# A helical minibinder on methyltransferase ucsB

The site on the methyltransferase ucsB posed a problem of mixed chemistry. Aromatic and aliphatic side chains, mostly on helices, lay among charged and polar groups, so a binder had to cover greasy surface without stranding a charge or hydrogen-bonding group away from water.

Target sequence: MIIQGNQLDSLPKAEDWEAFAESYKRIAEVAVMKPVQALLQCLDDRLPLSGAVGILDNGSGPGIIMSSLIERYGPQLPPDCVLTCVDYAPAMIDQVDKARIKAVEEDADSAWGRVEGKVLDALDLHSIADESQSHIAAGLLYNLTTDPAKCLSECKRTLQPGGVLAVSAWEGNDWIEMLRVVPLIKPDLKTAIQPKWSTVDAVRWDLELAGFREVHVQRIPIKIPFTSHALFVDTLMRYQPRMVAMLRTFTEDEKTELRRLLMNEMKVICPSQPGMMSGAVMVGAGVR

Starting binder, a three-helix design of 64 residues: MDEKEKFIEKQLERLKRSFGGYAIEELFFLIMFALELFEDDPEKAEKYGKRIQKMQEEEYEALE

Folding the sequences together gives this model.
Amino acid sequence: MIIQGNQLDSLPKAEDWEAFAESYKRIAEVAVMKPVQALLQCLDDRLPLSGAVGILDNGSGPGIIMSSLIERYGPQLPPDCVLTCVDYAPAMIDQVDKARIKAVEEDADSAWGRVEGKVLDALDLHSIADESQSHIAAGLLYNLTTDPAKCLSECKRTLQPGGVLAVSAWEGNDWIEMLRVVPLIKPDLKTAIQPKWSTVDAVRWDLELAGFREVHVQRIPIKIPFTSHALFVDTLMRYQPRMVAMLRTFTEDEKTELRRLLMNEMKVICPSQPGMMSGAVMVGAGVR
Amino acid sequence: MDEKEKFIEKQLERLKRSFGGYAIEELFFLIMFALELFEDDPEKAEKYGKRIQKMQEEEYEALE
């Protein structure tokens, strides 16, 4: 069956669970993997990964970018290409190491066997040599560091001439923006909910100011479906870790008022239910 | 384990490798999906809501 565009506008009801699950899969692929795949495409388009010398995943987390790179490009990677994941959190590098061990157990020839995890700060990549990398990925740049200019300077230093940097960054999203009602009840929480948003122009300018050439920034829409306003708001308040932590300081009356404010925000953002919450991730690329 | 539970388990295994910003957002979406999927089984809805929430908490702790 050919899937038409209008089948992606909303979730079917859970009564038809197979259609519900299929819609979830399509939306999750767009929400999570589309920015990752676009980032990888930006790297390969500008400098073929079949000729890669060194690939650095800067701020790797558990390794979704490296995992996706190996899945898509692994067979064409040069056998002596150095693969590195960097994160300042030791727990994230532990997850990278676990991914490596599991992948090699399943396939001894997996490129994962060549991945090295390093605990490093994106602001100080001191054990990564000058001009040693052909490709760098820095996902969610403004979440990665409080000093994007310094991070980009370190990326440029570690790239070879003609090497490529690809970054991603949030432009914004509705489900974090709706939290702007929290300070109406507890003003002291205003700074705790400040988003790390940017713009296409700001990302472009940051890359250009850092000295990258051939800078390009694209916007990738993200949509998250919901079946009802109440389910969305109650899930947010009951299960979202940042909300749960903040709500520990709320009285029951304050929680009731917050729920009312959030329900009103949902209806302003998207009056229909079922409906969609919207956001966008930007993917930027530059050449050293 | 039934088909619905196997589906959620498959998504959780996939999401273990997501980087923090994306993993956190999709894990939230997966909770909403699970609560709707198990609307007629409160014990399973709570089981998966809590399990997915714990995975979100682990991602936040690692980002600190």

All structures and binding outcomes here were computed, and none was measured. Each candidate carried several replacements and was compared with the template, the best design up to that point.

## The central helix and its neighbours

The first candidate was F28W+M32L+Y60E. In the binder's central helix, F28 lay against target F232, T235, L236 and Q240, and M32 against F232 and T235. Binder Y60, in the third helix, hydrogen-bonded to target Q240 and rested on P241 and R242. Once these replacements were in the sequence, predicted affinity was lower. No reliable pose emerged, so crowding by tryptophan and loss of the tyrosine ring were only possible causes.

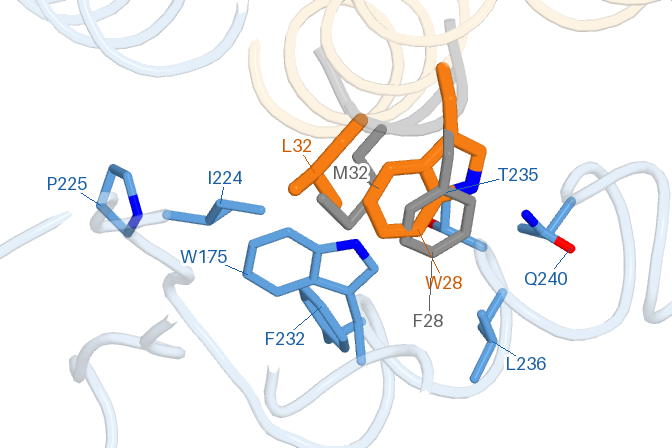
F28W and M32L near target F232, T235, L236 and Q240, with old side chains gray, new ones orange and target residues blue. Here and below, any dashes link polar atoms that lie close in one sampled model; the description keeps to bonds found in a majority of the models.

Next came L37A+E57K+L63F. Binder L37 touched target W17 and F20, binder E57 touched target P241, and binder L63 had no regular partner. Applied to the template, the set yielded a looser predicted binder, whose placement was uncertain. Alanine may have been too short to cover the target's rings.

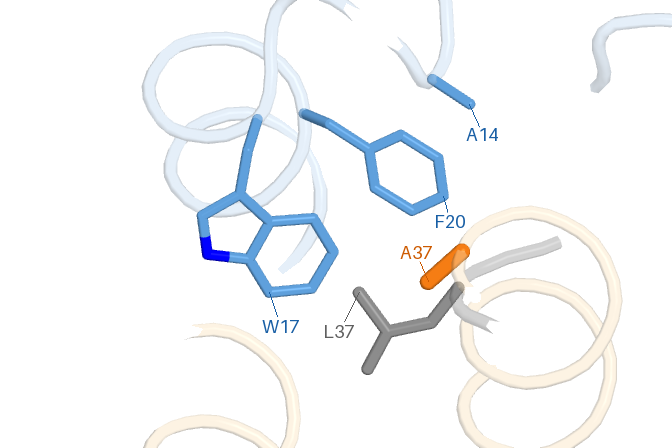
L37A beside target A14, W17 and F20.

In E26D+E36L+Y60H, each of the original binder residues made a hydrogen bond: E26 to target Y24, E36 to T227 and Y60 to Q240. Against the template, this candidate lost heavily on predicted affinity and had no dependable pose. Leucine could not hydrogen-bond through its side chain, and aspartate and histidine had less reach, which may together have loosened the fit.

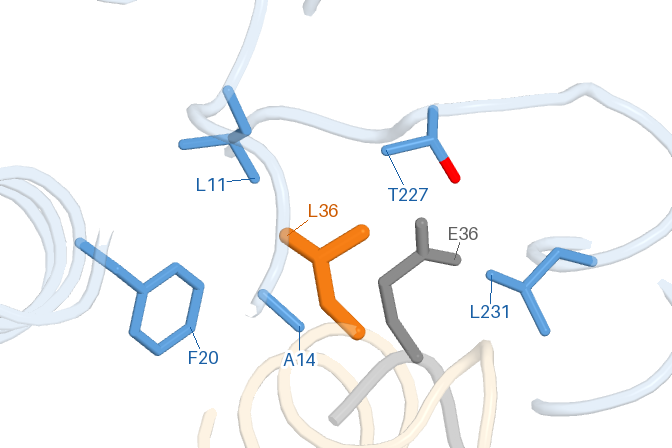
E36L near target A14, F20 and T227.

## The first helix and target W17

E3L+K4Y+F7L altered the binder's first helix. There E3 and K4 touched target W17, E3 lay near the like-charged target E18, and F7 spread across target W17, A21, Y24 and K25. Set against the template, its predicted binding was far inferior, with no settled pose. Any relief of charge repulsion was perhaps outweighed by the loss of the flat phenyl ring.

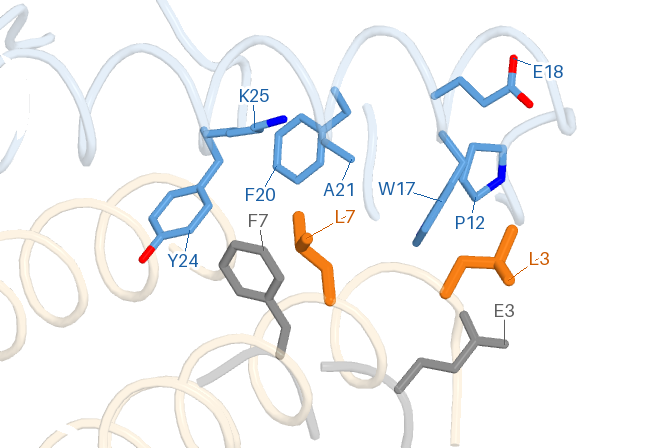
F7L and E3L near target W17, E18, A21 and Y24.

F7D+Q53M+E59K changed the same ring, along with binder Q53, which leaned on target Y239, and binder E59, which grazed target P62 and M92. With these in the sequence, predicted affinity was much lower and the complex poorly defined. Burying an aspartate against a largely nonpolar patch would plausibly have cost much of its hydration.

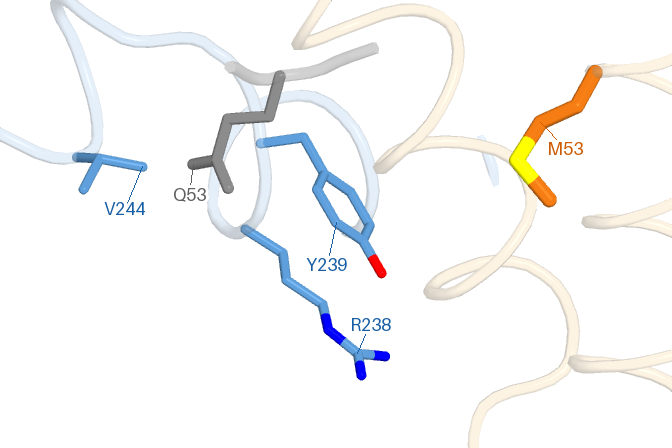
Q53M near target R238, Y239 and V244, with the variant laid onto the earlier design's pose.

## The rim around target Y239

The next candidate was L35Q+M55A+Q56M. Binder L35 touched target L231, T235 and Y239, binder M55 made no consistent contact, and binder Q56 met target P241. These replacements yielded a tighter predicted binder, which became the template. Q35 still lay on target T235 and Y239, A55 stayed out of contact, and M56 reached target Q240 as well as P241, although binder E26 lost its hydrogen bond to target Y24. Methionine may have suited the nonpolar proline ring, and glutamine the hydroxyl-bearing rim, but their contributions could not be separated.

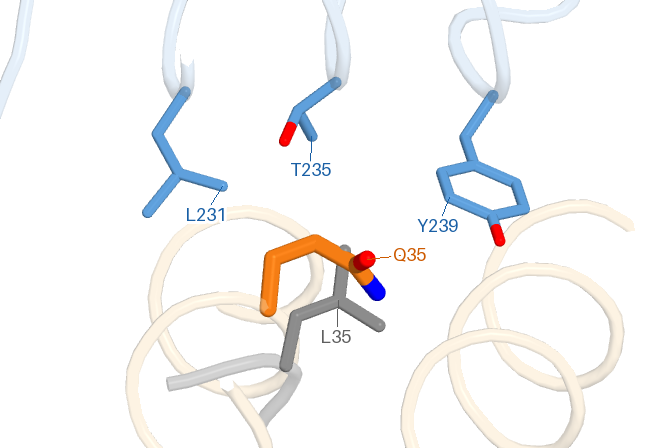
L35Q beside target L231, T235 and Y239.

E25D+I31R+E57K followed. Binder E25 rested on target W170, I31 on target T235 and Y239, and E57 on target P241. Against the new template, the candidate lost badly on predicted affinity and could not be placed reliably. The arginine and lysine added positive charge near a target segment bearing R238 and R242, a possible source of repulsion.

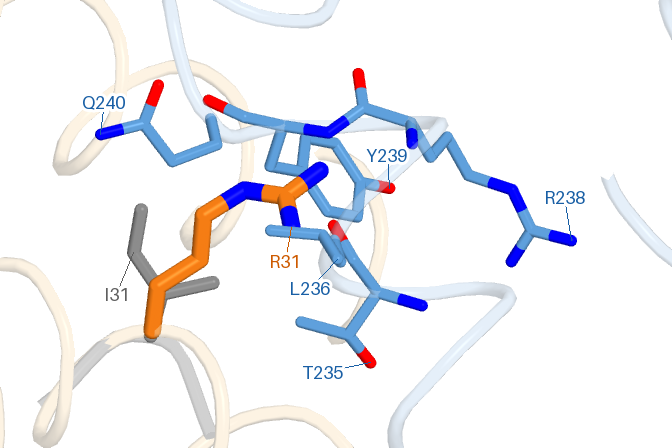
I31R near target T235, R238 and Y239, with the variant laid onto the earlier design's pose.

In F7D+F19W+Q53F, the outgoing binder F7 covered target W17, A21 and Y24, and binder F19, in a loop, touched target P62. Binder Q53 lay on target Y239 and by now hydrogen-bonded to its backbone. Compared with the template, modelled binding was far inferior, and the pose was unresolved. Phenylalanine could not supply that hydrogen bond, and aspartate at binder position 7 was again a suspect.

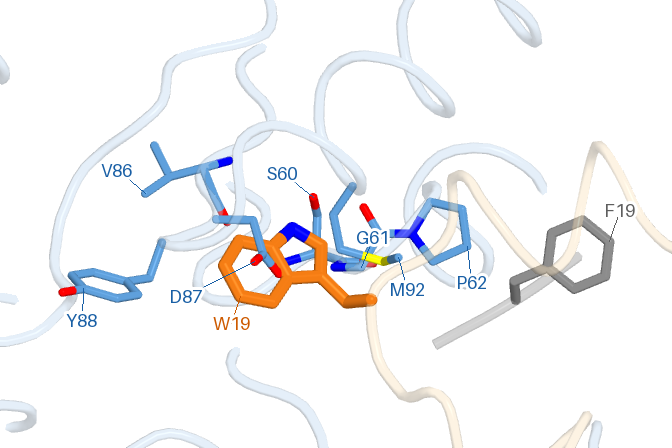
F19W near target P62, Y88 and M92, with the variant laid onto the earlier design's pose.

## The faces of target F20 and F232

Q11E+M32L+L37I made conservative changes where binder Q11 met target Y24, M32 met target F232 and T235, and L37 met target W17 and F20. Once they were in the sequence, predicted affinity was higher, and this candidate became the template. E11 and I37 kept the same partners, while L32 also reached target L231. Branched leucine may have fitted that nonpolar surface better than flexible methionine. Its presence here suggested that the first candidate had suffered from its other replacements.

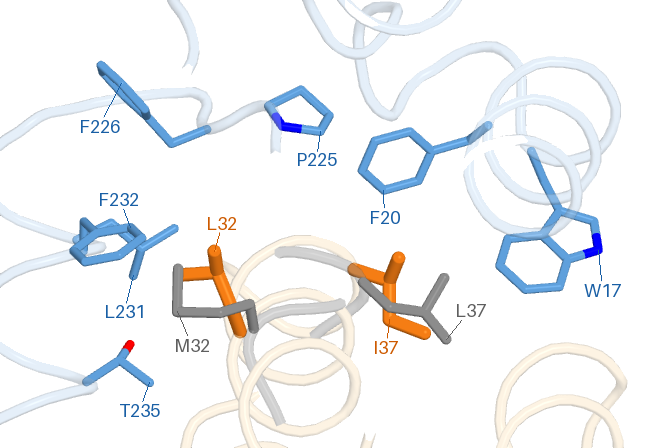
M32L and L37I near target W17, F20, L231, F232 and T235.

Then came R14F+F33V+E61K. Binder R14 only brushed target A28, binder F33 spanned target W17, F20, A21 and Y24, and binder E61 had no steady partner. The set yielded a tighter predicted binder and was carried forward as the template. V33 touched just target F20 and Y24, and neither F14 nor K61 made a lasting contact. Binder E46 regained a salt bridge to target R238, while binder E26 left target A28. The contacts did not clearly explain the gain, though a smaller residue at position 33 may have let the helices settle.

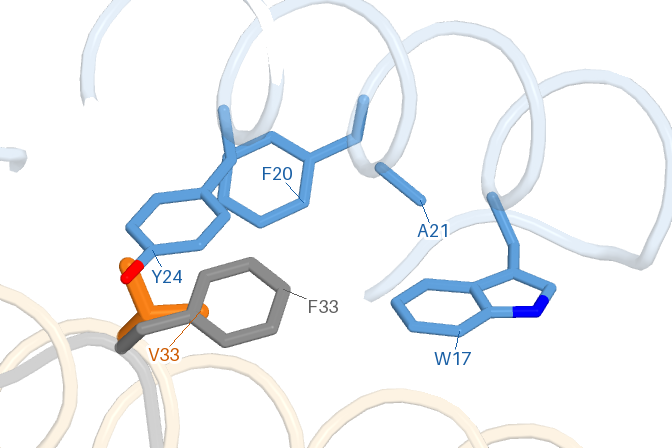
F33V beside target W17, F20, A21 and Y24.

## The aromatic patches on either side of the central helix

F14R+F28W+Y60E replaced binder F14, which had no stable contact; F28, seated on target F232, T235, L236 and Q240; and Y60, bonded to target Q240 and lying on P241 and R242. Against the template, it lost by a wide margin on predicted affinity. R14 skimmed target Y24, W28 kept the phenylalanine's partners, and E60 hardly reached its own, losing the hydrogen bond. Glutamate apparently could not substitute for a ring, even near an arginine.

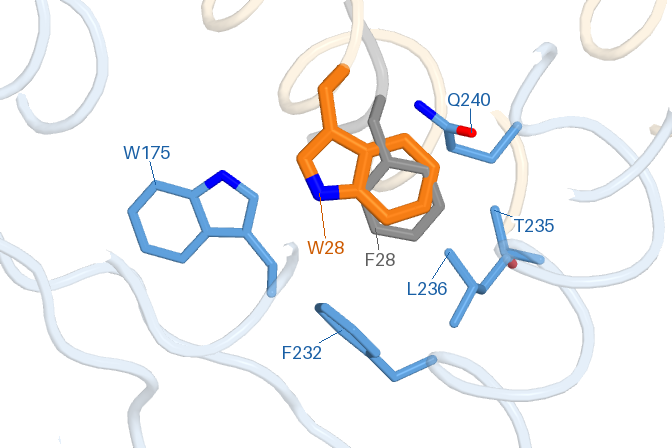
W28, from F28W, among target W175, F232, T235, L236 and Q240.

F28H+L30Y+E36D changed binder F28 in that same seat, L30 on target Y24, and E36 on target F20 and T227. Set against the template, its predicted binding was far inferior, and no trustworthy pose was found. Histidine may have been too polar for the seat, tyrosine too bulky beside target Y24, or aspartate too short.

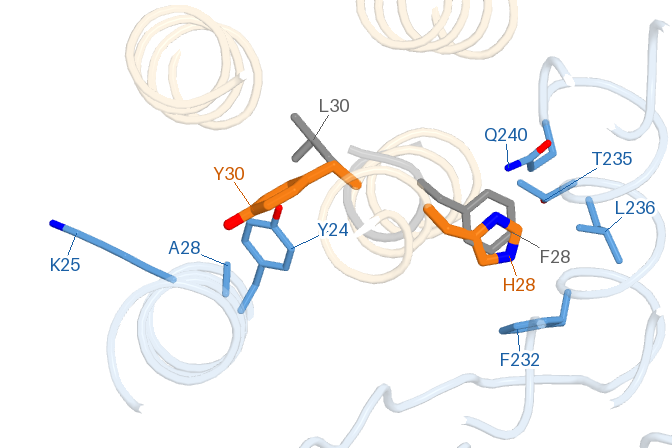
F28H and L30Y near target Y24, F232 and L236, with the variant laid onto the earlier design's pose.

G21I+F28W+V33F enlarged binder G21, which lacked a steady contact, F28, by target F232 and L236, and V33, on target F20 and Y24. With these in place, predicted affinity was much lower. I21 reached target L140, W28 held the old contacts, and F33 added target A21. However, binder E25 lost its packing on target W175, and binder I31 on target T235, suggesting that the added bulk disturbed the central helix.

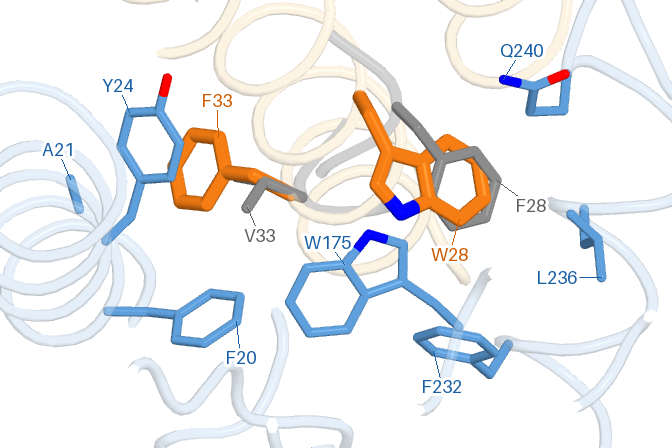
F28W and V33F near target F20, Y24, F232 and L236.

F14R+F28W+V33F restored two starting residues, in place of the unengaged binder F14 and of V33 on target F20 and Y24, and enlarged binder F28 by target F232. It yielded a much looser predicted binder, and the pose shifted. R14 formed a salt bridge with target E29 but approached the like-charged K25, while F33 again reached target A21. W28 lost target F232, and binder F7 and E11 left target Y24. Tryptophan was a likely cause, since the reversions alone would nearly have recreated the previous template, but it was never tested singly.

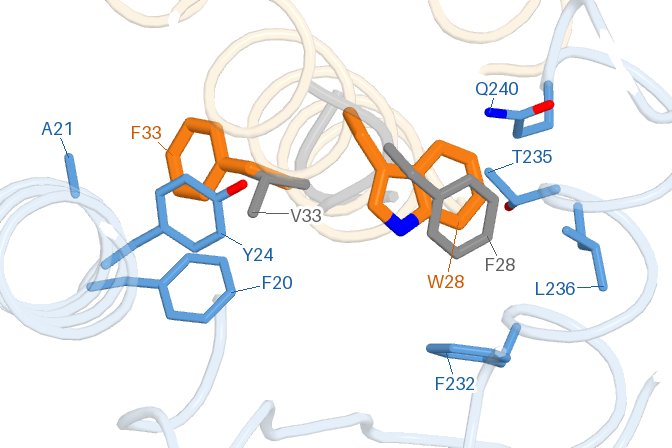
F28W and V33F near target F20, Y24, T235 and Q240.

G21I+V33F+Y60E combined changes at binder G21, without a regular partner, V33, on target F20 and Y24, and Y60, on target Q240, P241 and R242. Against the template, it lost heavily on predicted affinity. I21 touched target N143 and F33 added target A21, while E60 lost the hydrogen bond and barely met the tyrosine's partners. With binder F28 intact, the missing tyrosine and the extra bulk were both plausible causes.

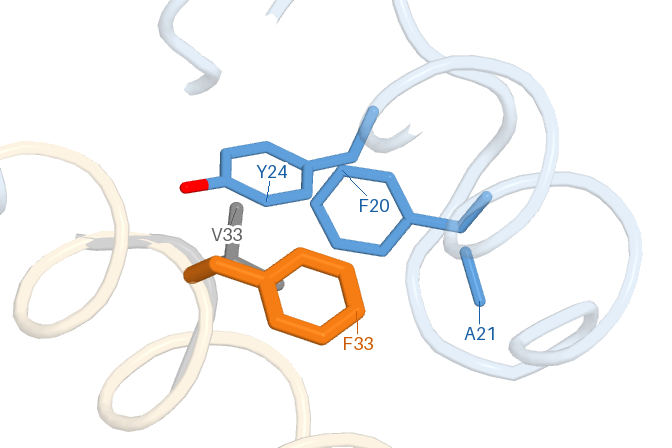
V33F beside target F20, A21 and Y24.

## What the target wanted

The best design was the template formed by R14F+F33V+E61K, which also retained L35Q+M55A+Q56M and Q11E+M32L+L37I. Its predicted binding was far better than that of the start, and its interface was modelled with confidence.

Final binder: MDEKEKFIEKELEFLKRSFGGYAIEELFFLILVAQEIFEDDPEKAEKYGKRIQKAMEEEYKALE

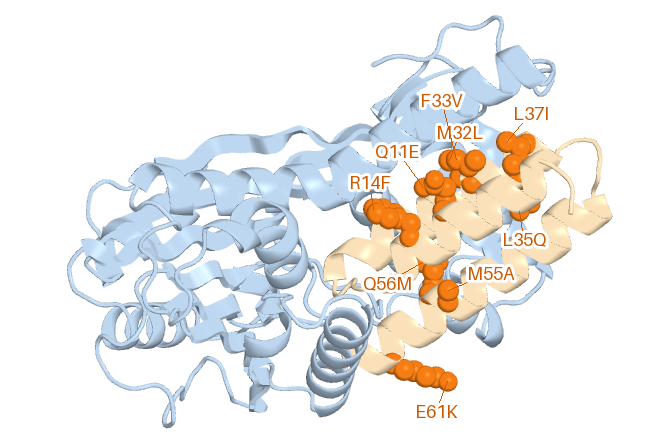
The final complex, with the target pale blue, the binder pale orange and side chains that differ from the start as orange spheres.

Because replacements came in groups, preferences at single positions remained inferences. The predictions favored binder rings at F7, across target W17, A21 and Y24; at F28, against target F232 and L236; and at Y60, on target P241 with a hydrogen bond to Q240. Binder F29, on target Y24, I224 and P225, also carried the interface but was never varied.

Around these rings, they favored moderate aliphatic side chains at binder L30, I31, L32, V33, I37 and M56. Polar partners completed the interface: binder E25 for target W175, Q35 beside target T235 and Y239, E46 for target R238, and Q53 for the backbone of target Y239.

The predictions disfavored sets that put tryptophan or histidine at binder position 28, removed the ring at 7 or the tyrosine at 60, added bulk at 21 and 33, shortened 37 to alanine, or placed positive charge at 31 or 57.